The target was a ParE-like toxin domain-containing protein from the Parcubacteria group, possibly a single domain of it.

Target sequence: MISSTTEKFELLFSKLPPHVQKSARRNLFMWMNNPSHPSLLFKKPFAGKPFWSIRITKGYRAIGYLKSDQMFWFWIGNHDDYERFLAKL

Starting nanobody, numbered sequentially along the chain: EVQLVESGGGVVQPGGSLRLSCAASGSISSSSDLAWYRQAPGKQRELVALIEVDGDIKSADSVKGRFTISRVNAKDTVYLQMNSLRPEDTALYYCYMFRFGFGTLSNYWGQGTLVTVSS

The two are predicted to dock like this:
């Protein structure tokens, strides 16, 4: 299975604390193998829109866009920024 | 495109040893996590051992001290050394690769190699 990350995602990821980067890698590993794993909280924040989110840590989330059965991960950040980002979608 | 081919499975007596190998048809890179999973009849597939890009190793509690995962990137190969084998280790063993980098996430599964531990 192949999924994509955007340039913006890569930039945001590079600015994360090292322990969050490691958790992000582990949770993306898990998502690729078992997206239904309860620790991921893989869900749509809005009904009827193609956005999906996963939990990285208690305080961090990632957001992807699902198109043509392919996920494009385009955002990762802390929980407060996540809520503000969702308010703009 | 990466293909993973396992080998080294077979029939062995309790207390015996086996070494599984997994050859990748493409390069295994420093951006790859590598793992062995197993599935016994009637059970869910479970992680046996994982070696992450940074060299951190995780193993299932049931195999700690008995199984050792390793990787040789120059040979595009991951290994599982299995010692002190028990009947409950009988399963189909799968090689797994996860890659994260260069704008992509990808995973790959081997077809499996059978390990049977019986007297």
């Amino acid at each position: 299975m192949i999924s994509s990350t955007t340039e913006k995602f890569e930039l945001l990821f590079s600015k994360l604390p090292p322990h969050v980067q490691k958790s992000a890698r582990r949770n993306l590993f898990m998502w690729m193998n078992n997206p239904s794993h309860p620790s991921l909280l893989f869900k749509k924040p809005f009904a009827g829109k193609p956005f999906w989110s996963i939990r990285i840590t208690k305080g961090y989330r990632a957001i992807g866009y699902l198109k043509s059965d392919q996920m494009f991960w385009f955002w990762i950040g802390n929980h407060d920024d996540y809520e503000r980002f969702l308010a703009k979608l | 495109e990466v293909q993973l081919v396992e080998s080294g499975g077979g029939v062995v007596q309790p207390g015996g040893s086996l070494r599984l190998s997994c050859a990748a048809s493409g390069s295994i890179s420093s951006s790859s996590d590598l793992a062995w999973y197993r599935q016994a009849p009637g059970k869910q597939r479970e992680l046996v051992a994982l070696i992450e890009v940074d060299g951190d190793i995780k193993s299932a509690d049931s195999v700690k001290g008995r199984f050792t995962i390793s990787r040789v990137n120059a040979k595009d190969t991951v290994y599982l050394q299995m010692n002190s084998l028990r009947p409950e280790d009988t399963a189909l063993y799968y090689c797994y690769m996860f890659r994260f980098g260069f704008g992509t996430l990808s995973n790959y599964w081997g077809q499996g190699t059978l390990v049977t531990v019986s007297s």

All structures and effects on binding described here were predicted by computer, and none was measured.

The first variant swapped G to E at position 103, in CDR3, and was strongly disfavored by the calculation. The binder's G103 had formed a backbone-to-backbone hydrogen bond with T5 on a target strand. With glutamate, no reliable binding arrangement emerged. The swap may have restricted the loop's backbone or brought a negative charge too near the target's E7 and E10.

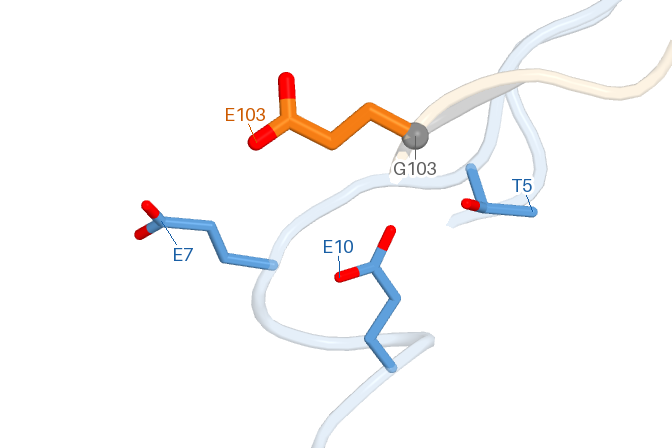
G to E at position 103 is shown near target T5, E7 and E10, with the old side chain gray, the new one orange and target residues blue. Each close-up shows one of several predicted models, with close polar atoms joined by dashes; the description keeps to bonds found in a majority of the models.

Swapping G to S at position 103 together with L to Y at position 105 made the modelled interaction much weaker. These CDR3 residues had hydrogen-bonded to the target backbone at T5 and S3, respectively, and the leucine also lay against target S3, T5, L28, M32 and W73. The variant could not be placed with confidence. A larger, more polar tyrosine may have suited that mostly hydrophobic site poorly, although the serine could also have contributed.

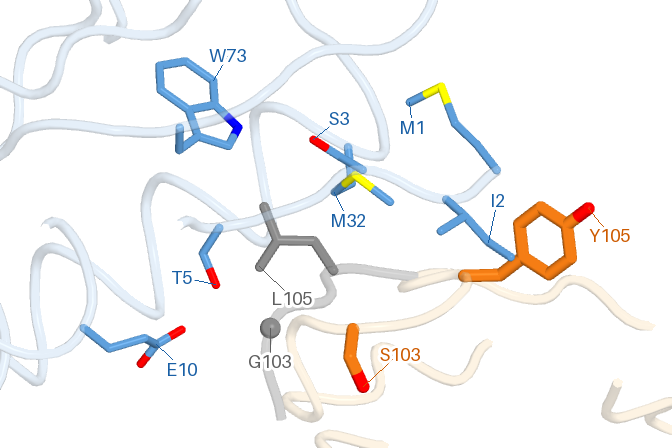
L to Y at position 105 and G to S at position 103 are overlaid on the earlier pose, near target S3, T5, M32 and W73.

A variant with D to V at position 54, in CDR2, was expected to be a far weaker binder. The aspartate had formed a salt bridge with the target's K22, which valine cannot do, and the predicted complex became uncertain. This single swap suggested that the charge pairing mattered.

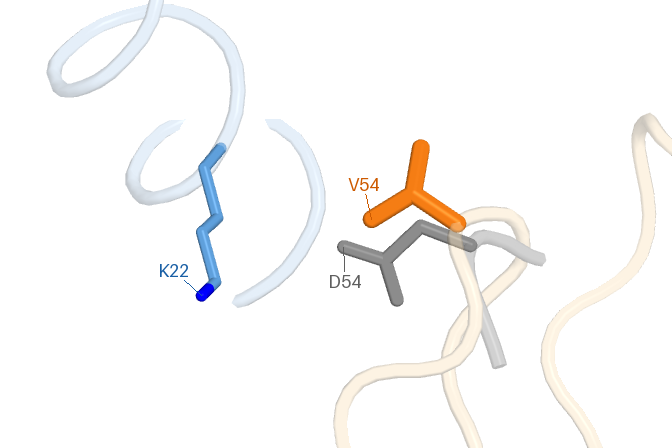
D to V at position 54 is shown with target K22.

The CDR3 swaps F to Y at position 98 and N to L at position 107 were heavily disfavored by the calculation. The binder's F98 had rested on target L28, F29 and M32, while its N107 hydrogen-bonded to the backbone of target M1 and touched M32. No dependable pose remained. Burying a hydroxyl in a hydrophobic patch and removing a polar amide were both possible costs.

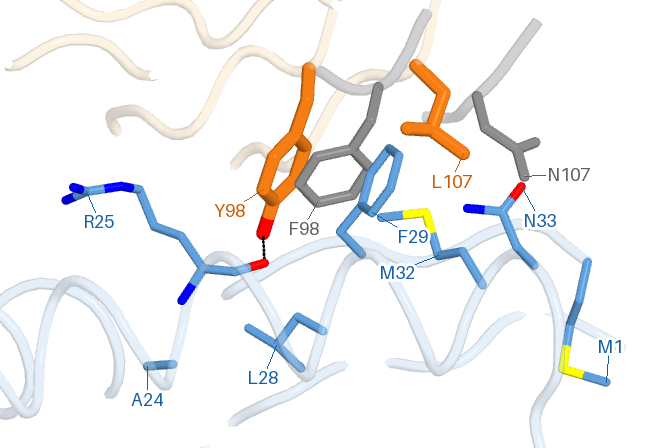
F to Y at position 98 and N to L at position 107 are shown with target M1, L28, F29 and M32.

With D to E at position 33 in CDR1 and V to Q at position 53 in CDR2, the modelled interaction weakened sharply. Both original residues had met the target's R25, the aspartate through a salt bridge and the valine through nonpolar contact, and the aspartate also touched target F29. The variant's orientation was unresolved. Since the charge was preserved, the longer side chains or glutamine's polarity may have spoiled a close fit.

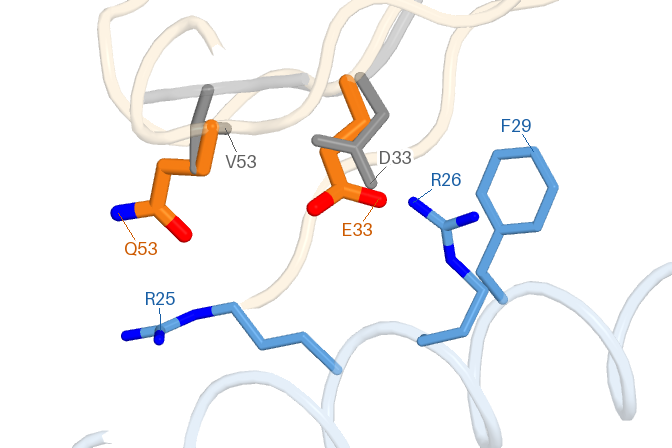
D to E at position 33 and V to Q at position 53 are shown with target R25, R26 and F29.

The swap of L to V at position 50, in CDR2, was favored by the calculation, and this variant became the working design. Valine sat against the target's F29, as leucine had. Elsewhere, the binder's S106 lost contact with target I2, and its N107 lost the backbone-to-backbone bond with target M1. The smaller side chain may have let F29 settle more comfortably, but the contacts themselves did not explain the gain.

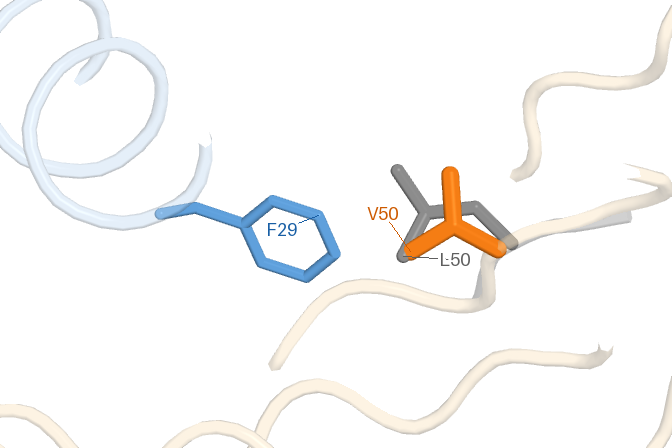
L to V at position 50 is shown with target F29.

On this V50 background, E to D at position 52 plus N to Y at position 107 gave a much weaker modelled interaction. The binder's E52, in CDR2, had lain along the target's R26 and formed a salt bridge with it, while its N107 touched target M32. The calculation found no convincing pose. Aspartate may have been too short to reach the arginine, or tyrosine too bulky for its site.

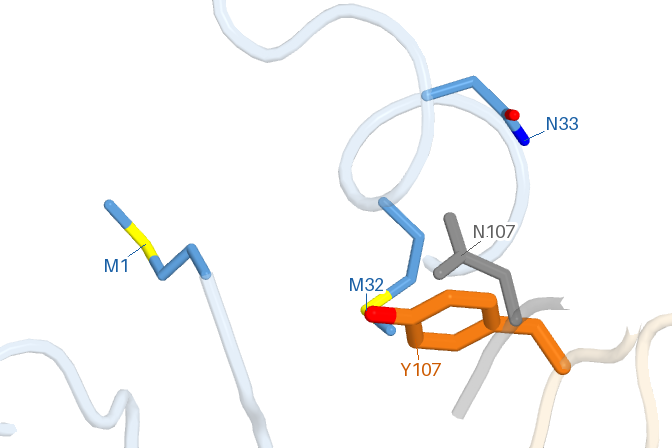
N to Y at position 107 is shown with target M1, M32 and N33.

The next variant combined A to S at position 35, in CDR1, with G to H at position 103, and was expected to bind far more weakly. The alanine had only grazed the target's F29, whereas the glycine backbone hydrogen-bonded to target T5 and E10. The complex was again poorly defined. The earlier glutamate result made position 103 a suspect, though a hydroxyl beside F29 could also have been costly.

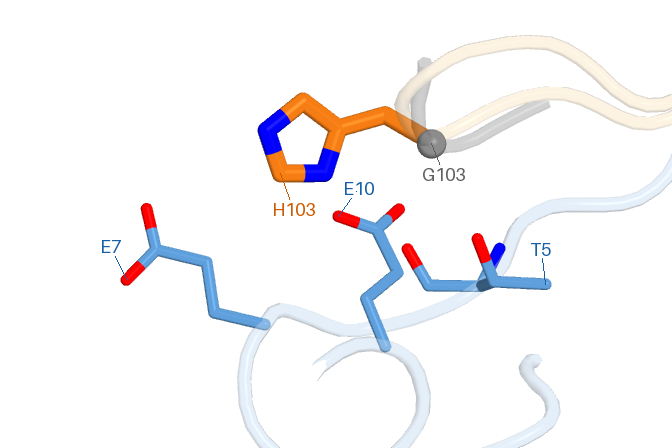
G to H at position 103 is shown with target T5, E7 and E10.

Swapping L to F at position 105 on its own was strongly disfavored by the calculation. Phenylalanine kept the leucine's backbone bond to target S3 and its contacts with S3, L28, M32 and W73, and also reached target T5 and F9. Neighboring binder residues gained contacts with target M1 and I2. However, the binder's F100 lost its contact with target F9 and its backbone hydrogen bond to R25, and G103 lost its bond to target E10. The larger ring appeared to make its new contacts at the expense of the rest of CDR3.

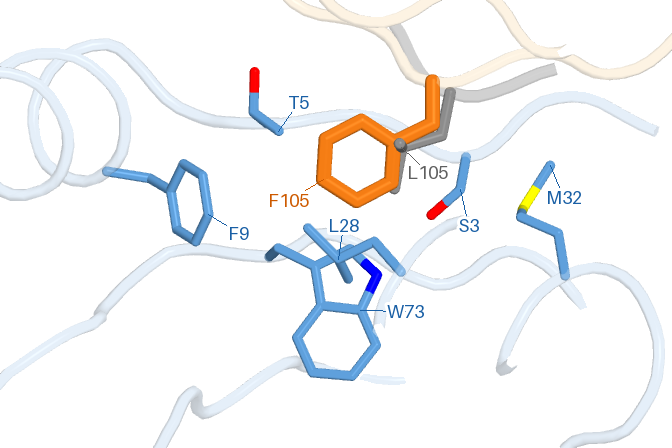
L to F at position 105 is shown with target S3, T5, F9, L28, M32 and W73.

The modelled interaction became much weaker with D to T at position 33 and F to L at position 98, and no trustworthy pose was obtained. Threonine could not reproduce the aspartate's salt bridge with target R25. Leucine offered less surface than the phenylalanine that had covered target L28, F29 and M32. Either loss could have accounted for the result.

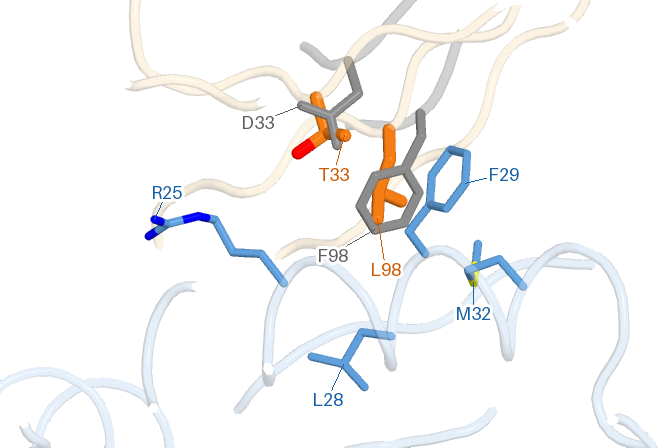
F to L at position 98 and D to T at position 33 are shown with target R25, L28, F29 and M32.

A CDR1 variant carrying S to N at position 31 and S to T at position 32 was expected to be a stronger binder, and both swaps joined V50 in the working design. The binder's N31 kept the backbone hydrogen bond to target R25, and its T32 skimmed that arginine just as the serine had. These unchanged contacts offered no explanation, and neither swap could be credited separately.

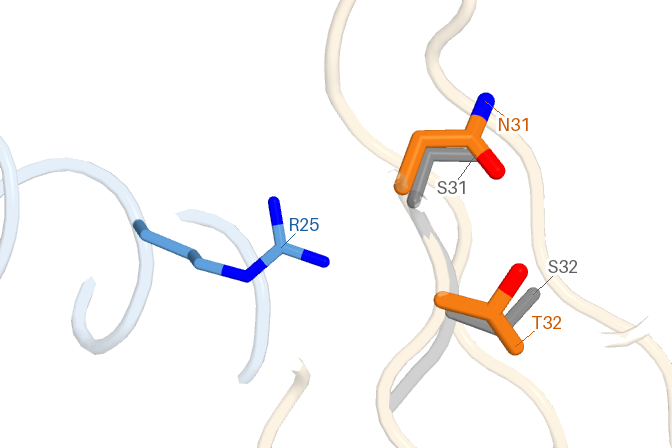
S to N at position 31 and S to T at position 32 are shown with target R25.

Pairing N back to S at position 31 with L to F at position 105 weakened the modelled interaction greatly. The serine made no consistent contact, so the bond from position 31 to target R25 disappeared. Relative to leucine in this design, phenylalanine gave up target S4 and gained T5, W73 and a backbone bond with S3. The binder's F100 again lost its contacts with target F9 and, through its backbone, R25, and binder V53 also left R25. This resembled the disruption from F105 alone, so the result said little about position 31.

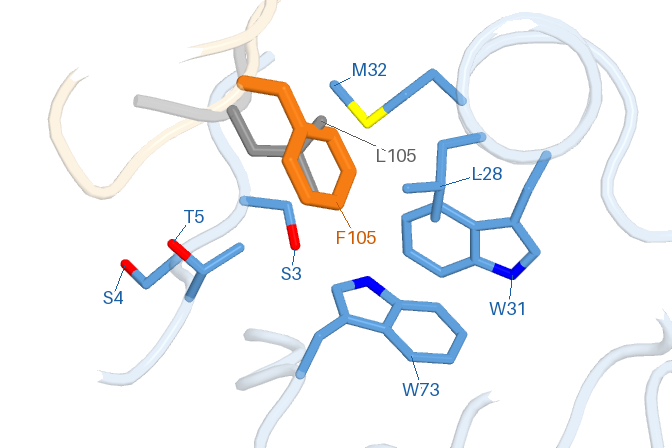
L to F at position 105 is shown with target S3, S4, T5, L28, M32 and W73.

With K to I at position 58, in CDR2, and N to S at position 107, the modelled interaction was essentially unchanged. Isoleucine removed a positive charge near the target's R26 and made only slight contact with it. Serine exchanged the asparagine's hydrogen bond and side-chain contact with target M32 for a backbone bond with target M1, and the binder's E52 gained a salt bridge with target K22. The effects may have been small or may have cancelled, and neither swap was carried forward.

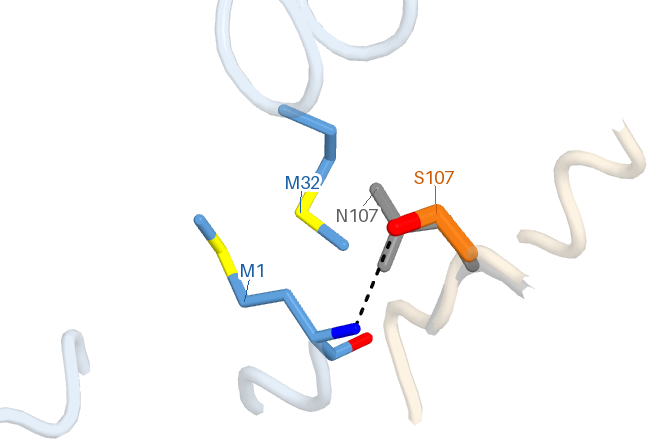
N to S at position 107 is shown with target M1 and M32.

The calculation favored T to D at position 32 combined with F to N at position 102, and this variant became the working design. The binder's D32 had no persistent contact, where threonine had brushed target R25. In CDR3, N102 lightly touched target E10, as phenylalanine had, while the framework residue Y37 lost its hydrogen bond to target N33. The contacts did not account for the gain. Extra negative charge near a basic target surface, or removal of a little-used hydrophobic ring, may have helped.

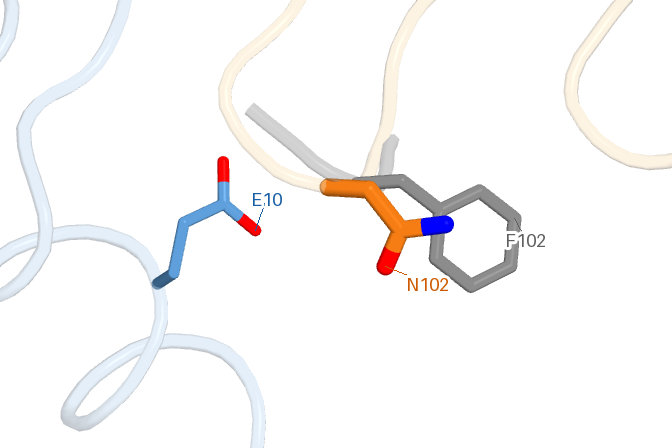
F to N at position 102 is shown with target E10.

A variant with N to E at position 31 and F to R at position 100 was expected to be a much weaker binder. Both original residues had hydrogen-bonded to target R25 through their backbones, and the phenylalanine had nestled among target T5, F9, F13, R25 and L28. No credible pose was found. A positive charge in that largely hydrophobic pocket beside R25 was a plausible cause, though it was not tested alone.

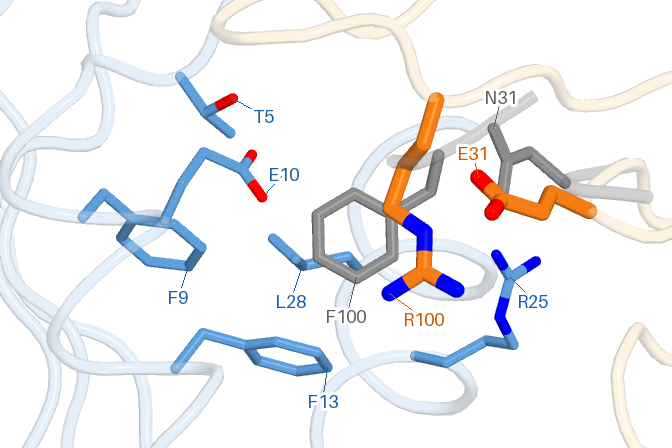
F to R at position 100 and N to E at position 31 are overlaid on the earlier pose, near target F9, F13, R25 and L28.

Two CDR2 swaps, E to D at position 52 and D to G at position 56, were strongly disfavored by the calculation. The shorter D52 lost the salt bridge with target R26 and made only marginal contact with target K22. Glycine removed the salt bridge from position 56 to K22, and the binder's unchanged D54 lost its bridge to that lysine too. The acidic residues of this loop seemed to depend on one another for positioning.

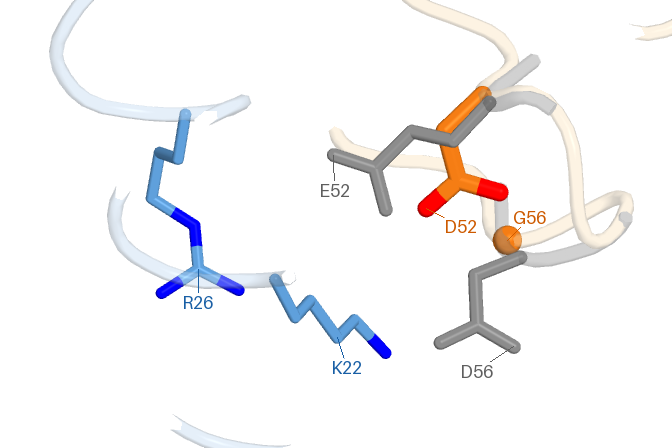
E to D at position 52 and D to G at position 56 are shown with target K22 and R26.

Introducing N to D at position 31 and G to D at position 103 made the modelled interaction far weaker and left the pose undetermined. The binder's backbone at these positions had hydrogen-bonded to target R25 and E10, respectively. As with the earlier glutamate, an acid at position 103 may have been repelled by E10, but a contribution from position 31 could not be excluded.

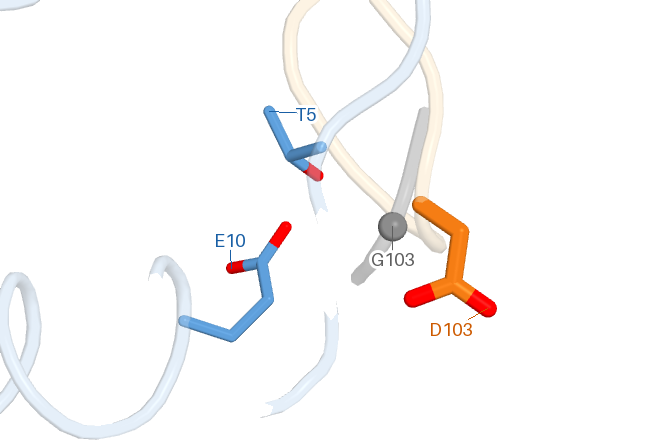
G to D at position 103 is shown with target T5 and E10.

The single swap of E to Q at position 52 gave an expected weaker binder. Glutamine lost both the salt bridge and the close contact with target R26, and only grazed target K22. Because glutamine is about the size of glutamate, the result pointed to a need for the charge. The aspartate variants suggested that reach mattered as well.

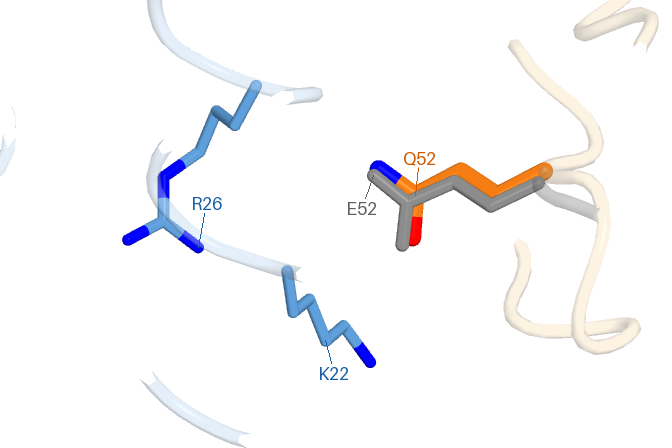
E to Q at position 52 is shown with target K22 and R26.

The CDR3 swaps Y to M at position 96 and G to K at position 103 were disfavored by the calculation. Methionine stayed against target F29 but lost the tyrosine's contact and hydrogen bond with target N33. Lysine kept the backbone bond to target E10 and formed a salt bridge with target E7, while the binder's N102 and N107 gained hydrogen bonds to target E10 and N33, respectively. Position 103 could therefore hold a side chain, perhaps because this one complemented the acidic surroundings. Its new contacts apparently did not offset the loss of the tyrosine, the glycine or both.

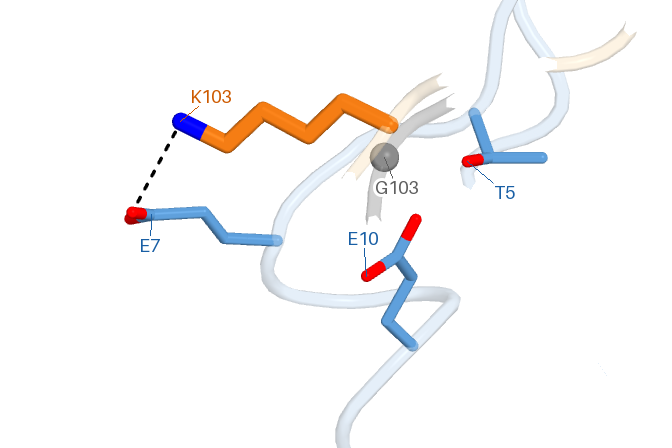
G to K at position 103 is shown with target T5, E7 and E10.

The best design overall carried S to N at position 31, S to D at position 32, L to V at position 50 and F to N at position 102. It had a confidently predicted interface and was expected to be a much stronger binder than the starting nanobody.

Final sequence: EVQLVESGGGVVQPGGSLRLSCAASGSISSNDDLAWYRQAPGKQRELVAVIEVDGDIKSADSVKGRFTISRVNAKDTVYLQMNSLRPEDTALYYCYMFRFGNGTLSNYWGQGTLVTVSS

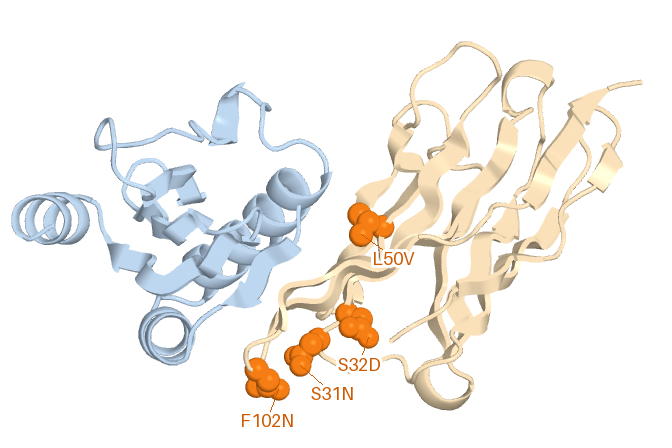
The whole final complex is shown with the target pale blue, the binder pale orange and the side chains that differ from the start as orange spheres.

The predictions favored a binder that met the target's basic helical face with well-placed acids: D33 for target R25, the longer E52 for R26, and D54 and D56 for K22. Beside this face, they favored a closely fitted hydrophobic surface. Binder F100 occupied the pocket at target F9, F13 and L28, binder F98 covered L28, F29 and M32, and binder L105 lay between that patch and the strand from S3 to T5. Target F29 was met by a compact valine at position 50 and by Y96, which also hydrogen-bonded to target N33. Glycine remained the preferred residue at position 103, near target E7 and E10.

The clearest changes to avoid, each tested alone, were removing the charge at position 52 or 54, enlarging L105 to phenylalanine and placing glutamate at position 103. Evidence for keeping D33, D56, Y96, F98 and F100 came from their contacts and from paired swaps, and was less direct. Overall, the predictions favored preserving these main contacts while adjusting the fit at position 50 and the side chains at the edge of the interface, at positions 31, 32 and 102.